Q: The target is an SCP domain-containing protein from the Terrabacteria group.

Target sequence: MTIAQEILRLVNVERQRVNAPPLVLNDKLTTAAQRHAQDMATSRRMSHTGSDGSTMRSRIDATQYNWSTIGENVAMGQPTAAAVMAAWMSSPGHRQNILNPAFTELGVGYATGANRPYWAQVFARPR

Starting minibinder: MSIPERIDELAERLAEADPGVEAISHSMLVPVKGRELVEYREASARRTTGSPTARRLRRALRELVREYRRELERALR

Co-folded model of the target and the binder:
């Protein structure tokens, strides 16, 4: 099971508990999320702004994914998918992204830089 | 420097001061005045080494995030 599949599984466990529809992985969203996780790992900087000035919106647009709404959770330091999901679910704003019933698709990114893992998940509803 | 940029800078300084830090941040689009989609950011850090510098940076980050949340709440009303 890939890291992306494990994150998806954990997300959908939480969504099922609140009767939110499950998400599916999307390749374009994963491309955006993986590029950003790698950028954070390379720059050693956790941020929603990329080292090139990119934003959540511009990174998703660059893949030509057509969205009606989007959200992003990022993290640094958590060693496993279970650890990062527990951290995100313990925070109301991160939990709101994960549980938002408007989202239908998910992208996942993971990278390690200087012995520190970086995580990104990108949520969207297509247009 | 905007509050989101200051949040990012504090998180970066905290990561430099505390090799074991674990941090999270989220972003979402929220409508303001029914027309604009504004990116909201919130960050927190859970694990620190306990050094005086790391503790001070963690407190500053927490306070700045609270300030930003209050400003967004006013804008959404």
């Amino acid at each position: 099971m890939t890291i992306a599949q494990e994150i998806l599984r954990l997300v959908n466990v939480e969504r099922q508990r609140v009767n939110a529809p499950p998400l599916v992985l999307n390749d374009k969203l994963t491309t955006a999320a993986q590029r950003h996780a790698q950028d954070m790992a390379t720059s050693r900087r956790m941020s929603h702004t990329g080292s090139d000035g990119s934003t959540m919106r511009s990174r998703i647009d660059a893949t030509q994914y057509n969205w009606s709404t989007i959200g992003e959770n990022v993290a640094m330091g958590q060693p496993t998918a279970a650890a990062v999901m527990a951290a995100w679910m313990s925070s109301p704003g991160h939990r709101q992204n994960i549980l938002n019933p408007a989202f239908t698709e998910l992208g996942v990114g993971y990278a390690t830089g200087a012995n520190r893992p970086y995580w990104a998940q990108v949520f969207a509803r297509p247009r | 420097m905007s509050i989101p940029e200051r949040i990012d800078e504090l998180a970066e300084r905290l990561a430099e001061a505390d090799p074991g830090v674990e941090a999270i941040s989220h972003s979402m689009l929220v409508p303001v005045k029914g027309r604009e989609l504004v990116e909201y950011r919130e960050a927190s850090a859970r694990r620190t080494t306990g050094s005086p510098t790391a503790r001070r940076l963690r407190r500053a980050l927490r306070e700045l995030v609270r300030e930003y949340r209050r400003e967004l709440e006013r804008a959404l009303r």

A: Every structure and effect described here is computed by a prediction model, not measured.

Q: In the binder's first helix, A11 only grazes target M76. Is A11L affinity-enhancing, affinity-reducing or neutral?

A: Affinity-enhancing, by prediction, so it becomes the current lead. L11 packs against target M46, which binder S25 stops touching. Leucine probably covers a hydrophobic patch beyond alanine's reach.

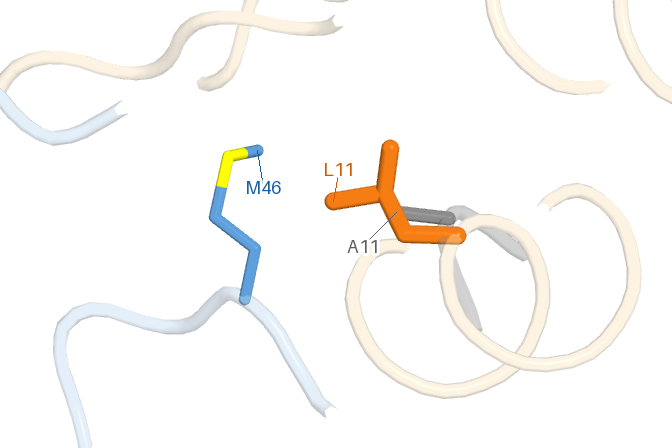
A11L beside target M46, with the old side chain gray, the new one orange and the target blue. Dashes in these pictures mark polar contacts in a single prediction; the discussion ignores those that don't recur across predictions.

Q: Binder S25, in the first strand, hydrogen-bonds to target H48 and pairs backbones with V74; E39, in the second strand, brushes H48. Does binding drop with S25D+E39G?

A: Yes, predicted binding drops sharply. D25 keeps the pairing but loses the side-chain bond to H48, and G39 has no stable contact. Either a partly buried charge or a strand loosened by glycine could be responsible.

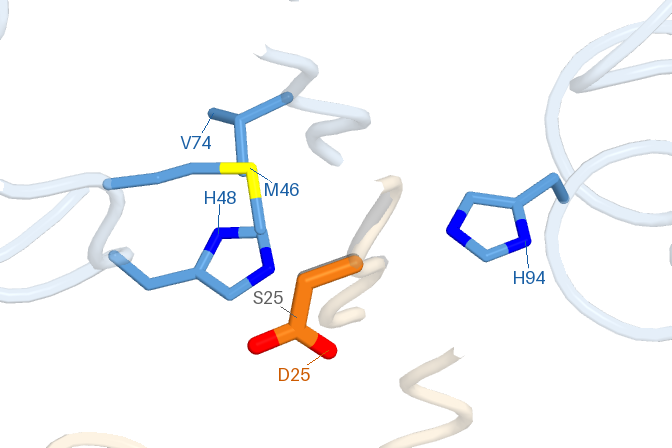
S25D with target M46, H48, V74 and H94.

Q: Binder loop residue K33 has no lasting target contact, while second-strand R41 rests against target H48. What does K33R+R41Q do to binding?

A: It enhances predicted binding and becomes the current lead. R33 stays free and Q41 still rests against H48, so the contacts leave the gain unexplained.

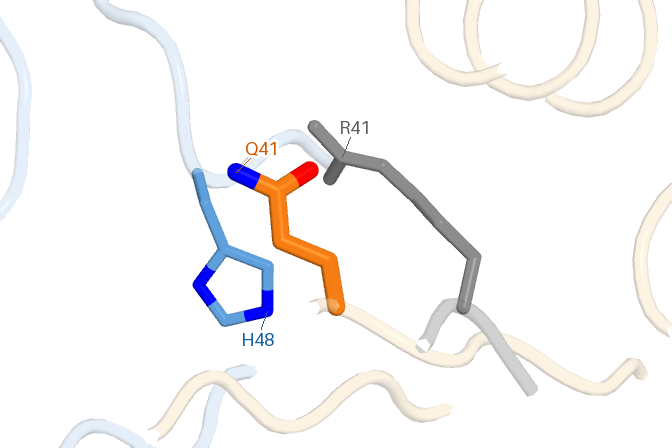
R41Q near target H48, with the old binder laid onto the new pose.

Q: Neither E36, in the binder's second strand, nor Y68, in its second helix, steadily touches the target. How would you classify E36R+Y68A?

A: As affinity-enhancing in the model, and both mutations join the current lead. Neither new residue engages the target, so the effect may be indirect.

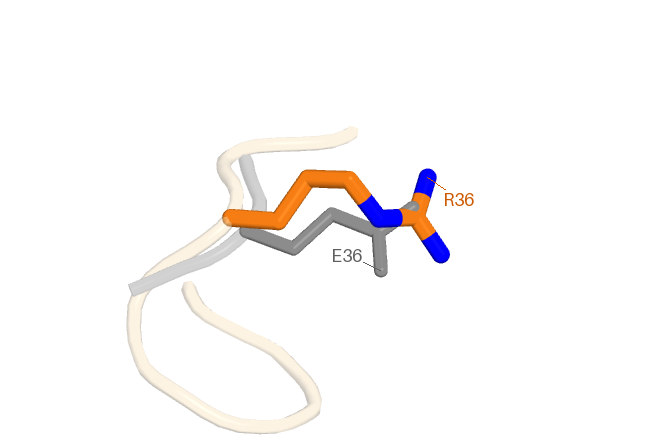
E36R, with no target residue close enough to draw.

Q: Binder loop residue G20 skims target R116, and second-strand R35 has no regular partner on the target. Does G20Q+R35G lower binding?

A: No, predicted binding climbs, making this design the current lead. Neither Q20 nor G35 holds a target contact, so the interface offers no clear reason.

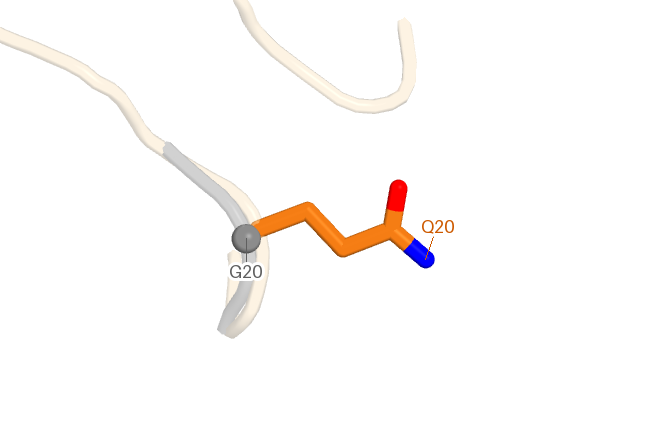
G20Q, with no target residue near enough to show.

Q: Binder loop residue V21 lies against target M76, and second-strand E42 grazes target H94. What is the effect of V21F+E42G?

A: It impairs predicted binding. Both contacts persist, and binder E12 now meets target R45, but binder S25 loses its backbone bond to target H48. The ring's bulk or glycine's flexibility may shift the fit.

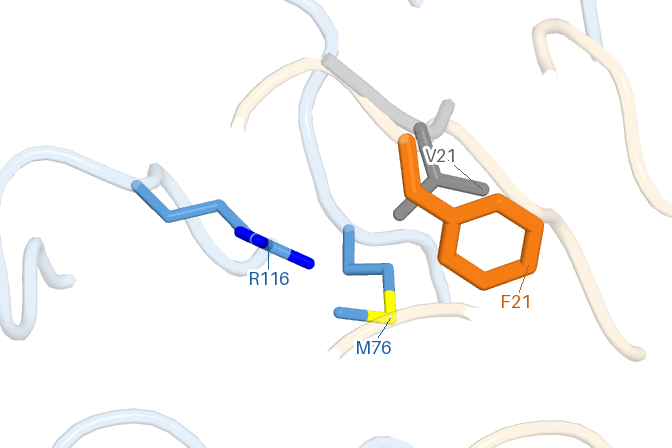
V21F with target M76 and R116.

Q: In the binder's strands, M28 leans on target Q96 and Q41 on target H48. Which class does M28V+Q41S fall into?

A: Neutral, by prediction, so the current lead stays. V28 lightly touches target M56, I70 and N97, while S41 retains H48. Binder E39 gains hydrogen bonds to target T55 and the R57 backbone, perhaps offsetting the lost Q96 packing.

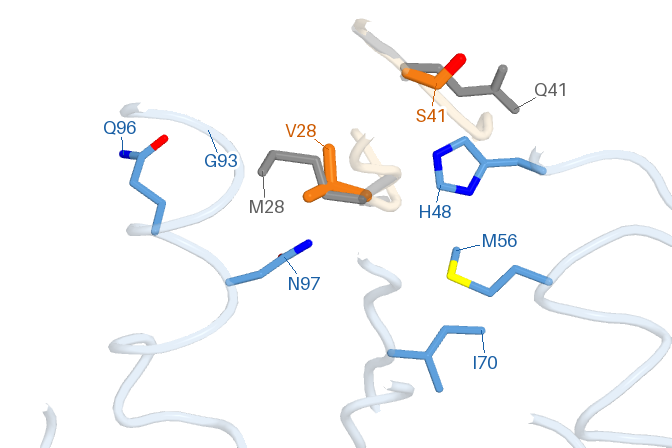
M28V+Q41S with target H48, M56, I70, G93, Q96 and N97.

Q: L29, in the binder's first strand, nestles against target M56, W67 and I70. Does binding fall with L29Y?

A: Yes, it is predicted to fall. Y29 keeps M56 and I70 but loses W67. Binder S27 and E39 also leave M56, and binder R46 loses its hydrogen bond to target S90. This hydrophobic patch seems to suit leucine better than a larger, polar-tipped ring.

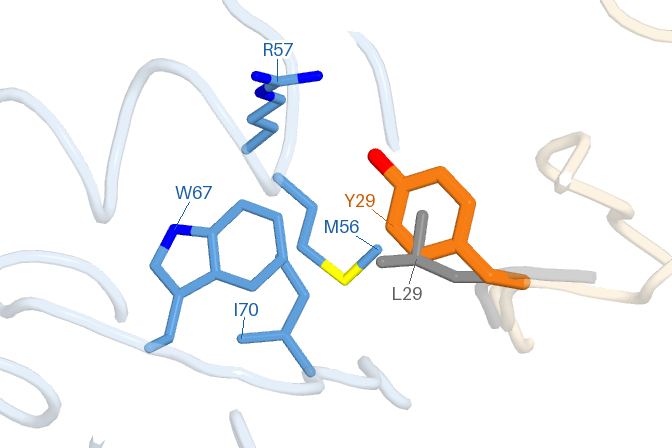
L29Y with target M56, R57, W67 and I70.

Q: Nearby, binder S27 touches target H48 and M56 and bonds through its backbone to E72 and N97; binder M28 touches target Q96. How does S27W+M28Y affect binding?

A: It greatly impairs modelled binding. W27 loses the N97 bond, Y28 only skims Q96 and N97, and binder L29 and E39 come off M56. The large rings probably crowd the strand, though their effects cannot be separated.

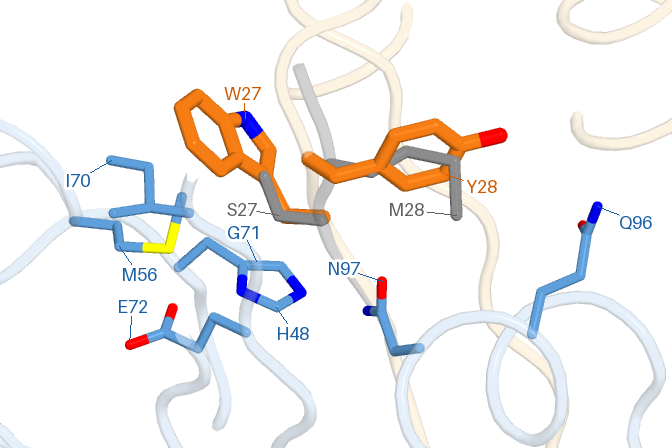
S27W+M28Y amid target residues including H48, M56, E72, Q96 and N97.

Q: Binder D8, in the first helix, hydrogen-bonds to target S47, and second-strand L37 brushes target R57. Does D8E+L37D enhance affinity, reduce it or neither?

A: It reduces predicted affinity, although E8 bonds to both S47 and target T49. D37 still only brushes R57. Aspartate's poor fit to strand geometry might outweigh the added bond.

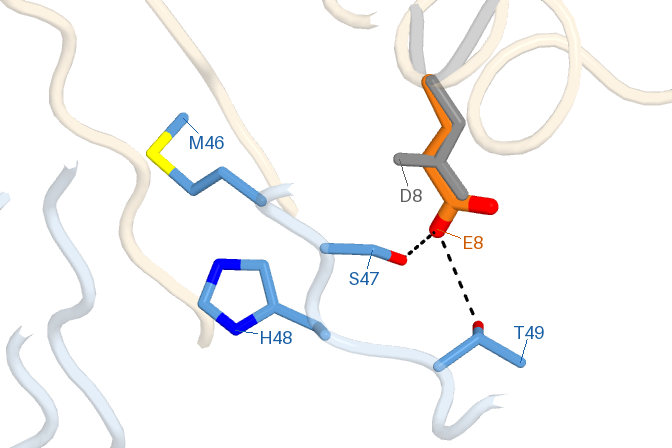
D8E with target M46, S47, H48 and T49.

Q: D8M+E42Q replaces that same partner of target S47, plus the glutamate grazing target H94. Does binding drop?

A: Yes, steeply, in the prediction. M8 packs against target R45 and S47 without the hydrogen bond, and Q42 still grazes H94. Backbone bonds from binder D18 to target R116 and binder S25 to target H48 disappear. Losing a polar anchor at position 8 is a plausible cause.

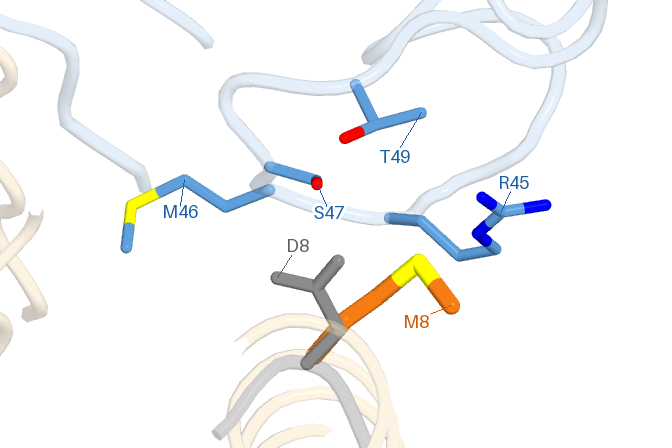
D8M with target R45, M46, S47 and T49.

Q: Binder A23, in the first strand, sits against target M46 and M76, with backbone bonds to M76 and Q78. In the current lead, E39 touches target M56. What does A23K+E39P do?

A: It severely impairs predicted binding. K23 keeps alanine's contacts, but P39 disengages, and binder A15 and D18 lose their bonds to target R116. Proline may disrupt the second strand, or lysine may displace its neighbours.

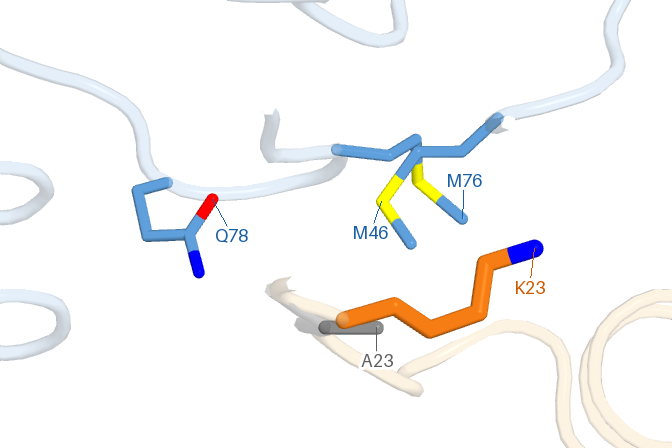
A23K with target M46, M76 and Q78.

Q: The backbone of binder loop residue P19 bonds to target R116. How would you classify P19W+E39Y, which also replaces the glutamate on target M56?

A: As affinity-reducing in the model. W19 keeps the backbone bond, but Y39 merely brushes target H48, and binder S27 and L29 lose M56 too. Poorer packing there may outweigh new hydrogen bonds to the target's histidines.

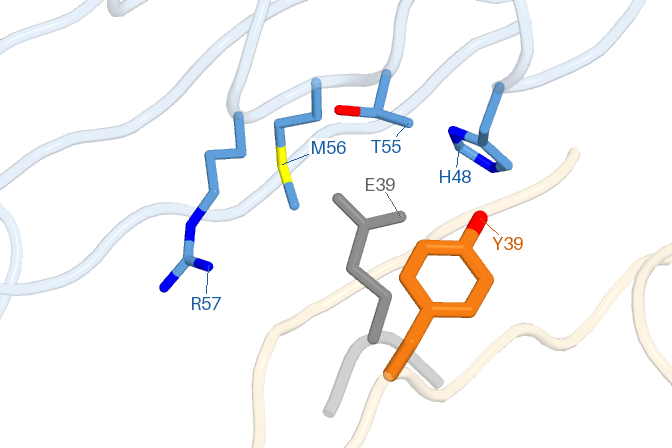
E39Y with target H48, T55, M56 and R57.

Q: Binder I24, in the first strand, fits against target A75, A87, W88 and H94, while L37 skims target R57. Does I24Y+L37R weaken binding?

A: Yes, predicted binding weakens. Y24 keeps those partners, and R37 hydrogen-bonds to target T69 and the S68 backbone. However, binder S25 loses its backbone bond to target H48, and binder R46 its bond to target S90, suggesting a shifted fit.

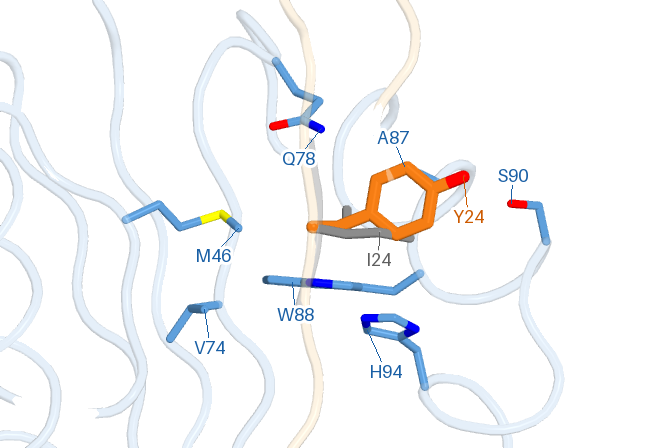
I24Y amid target residues including A87, W88, S90 and H94.

Q: Binder D8 bonds to target S47, whereas second-helix E63 has no stable target contact. What does D8E+E63R do to binding?

A: It impairs computed binding, even though E8 keeps that bond and adds a salt bridge to target R45. The contacts do not explain the loss.

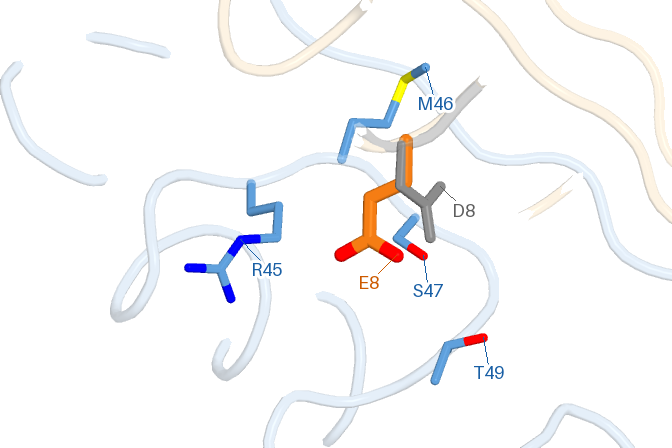
D8E with target R45, M46, S47 and T49.

Q: Binder S25 hydrogen-bonds to target H48, and S27 lies against H48 and target M56. Is S25G+S27D enhancing, reducing or neutral?

A: Affinity-reducing, by prediction. The backbone bonds survive, but G25 has no side chain to offer H48, and D27 puts negative charge near target E72. Both the missing bond and repulsion could contribute.

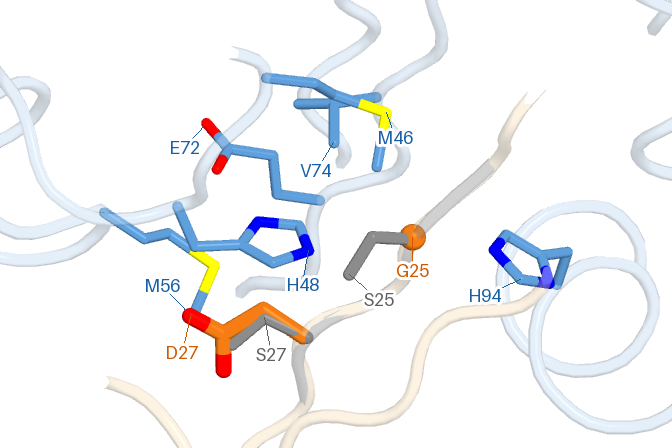
S25G+S27D with target M46, H48, M56, E72, V74 and H94.

Q: Between those serines, binder H26 rests on target G93 and H94. Does binding drop with D8E+H26M, which also changes the partner of target S47?

A: Yes, it is expected to drop. M26 preserves histidine's contacts, and E8 adds a salt bridge to target R45 and a bond to the H48 backbone, but binder S25 loses its backbone bond to H48. Every design with D8E fares worse, which casts suspicion on it, though it never appears alone.

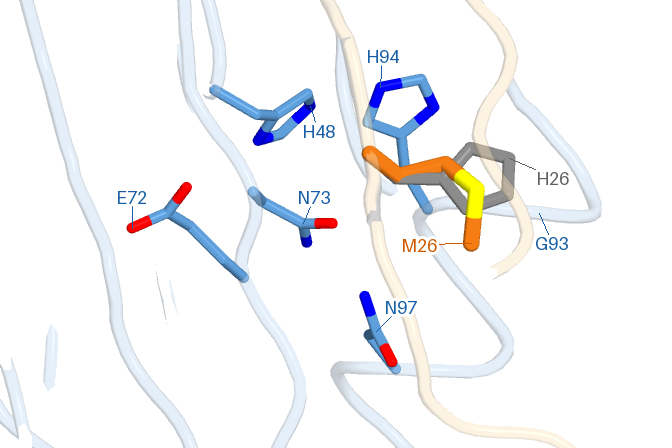
H26M with target H48, E72, N73, G93, H94 and N97.

Q: Which design is best overall?

A: The one carrying A11L+G20Q+K33R+R35G+E36R+R41Q+Y68A. Its predicted binding is far better than the starting design's, and its interface is modelled with confidence.

Final sequence: MSIPERIDELLERLAEADPQVEAISHSMLVPVRGGRLVEYQEASARRTTGSPTARRLRRALRELVREARRELERALR

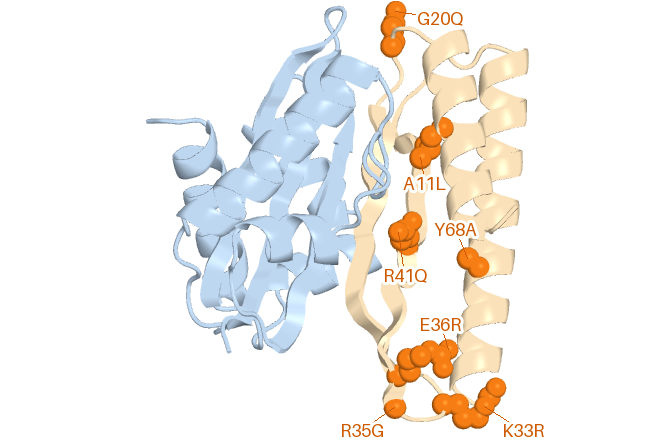
The final complex, with the target pale blue, the binder pale orange and changed side chains as orange spheres.

Q: What does this target want from a binder?

A: The predictions favor a strand, binder residues 22 to 29, that pairs backbones with target E72, V74 and M76. Along it they favor small residues at 23, 25 and 27, including a serine at 25 to bond with target H48. Aliphatic side chains suit the hydrophobic patches: I24 by target W88, and L29 by target M56, W67 and I70. In the first helix, they favor leucine at 11 against target M46 and aspartate at 8 beside target S47.

They disfavor tyrosine at 29 and, less certainly because the mutations come in pairs, bulky or charged replacements along the first strand, methionine at 8, and glycine or proline at 39. Extra hydrogen bonds or salt bridges do not guarantee better predicted binding, while changes outside the interface can improve it.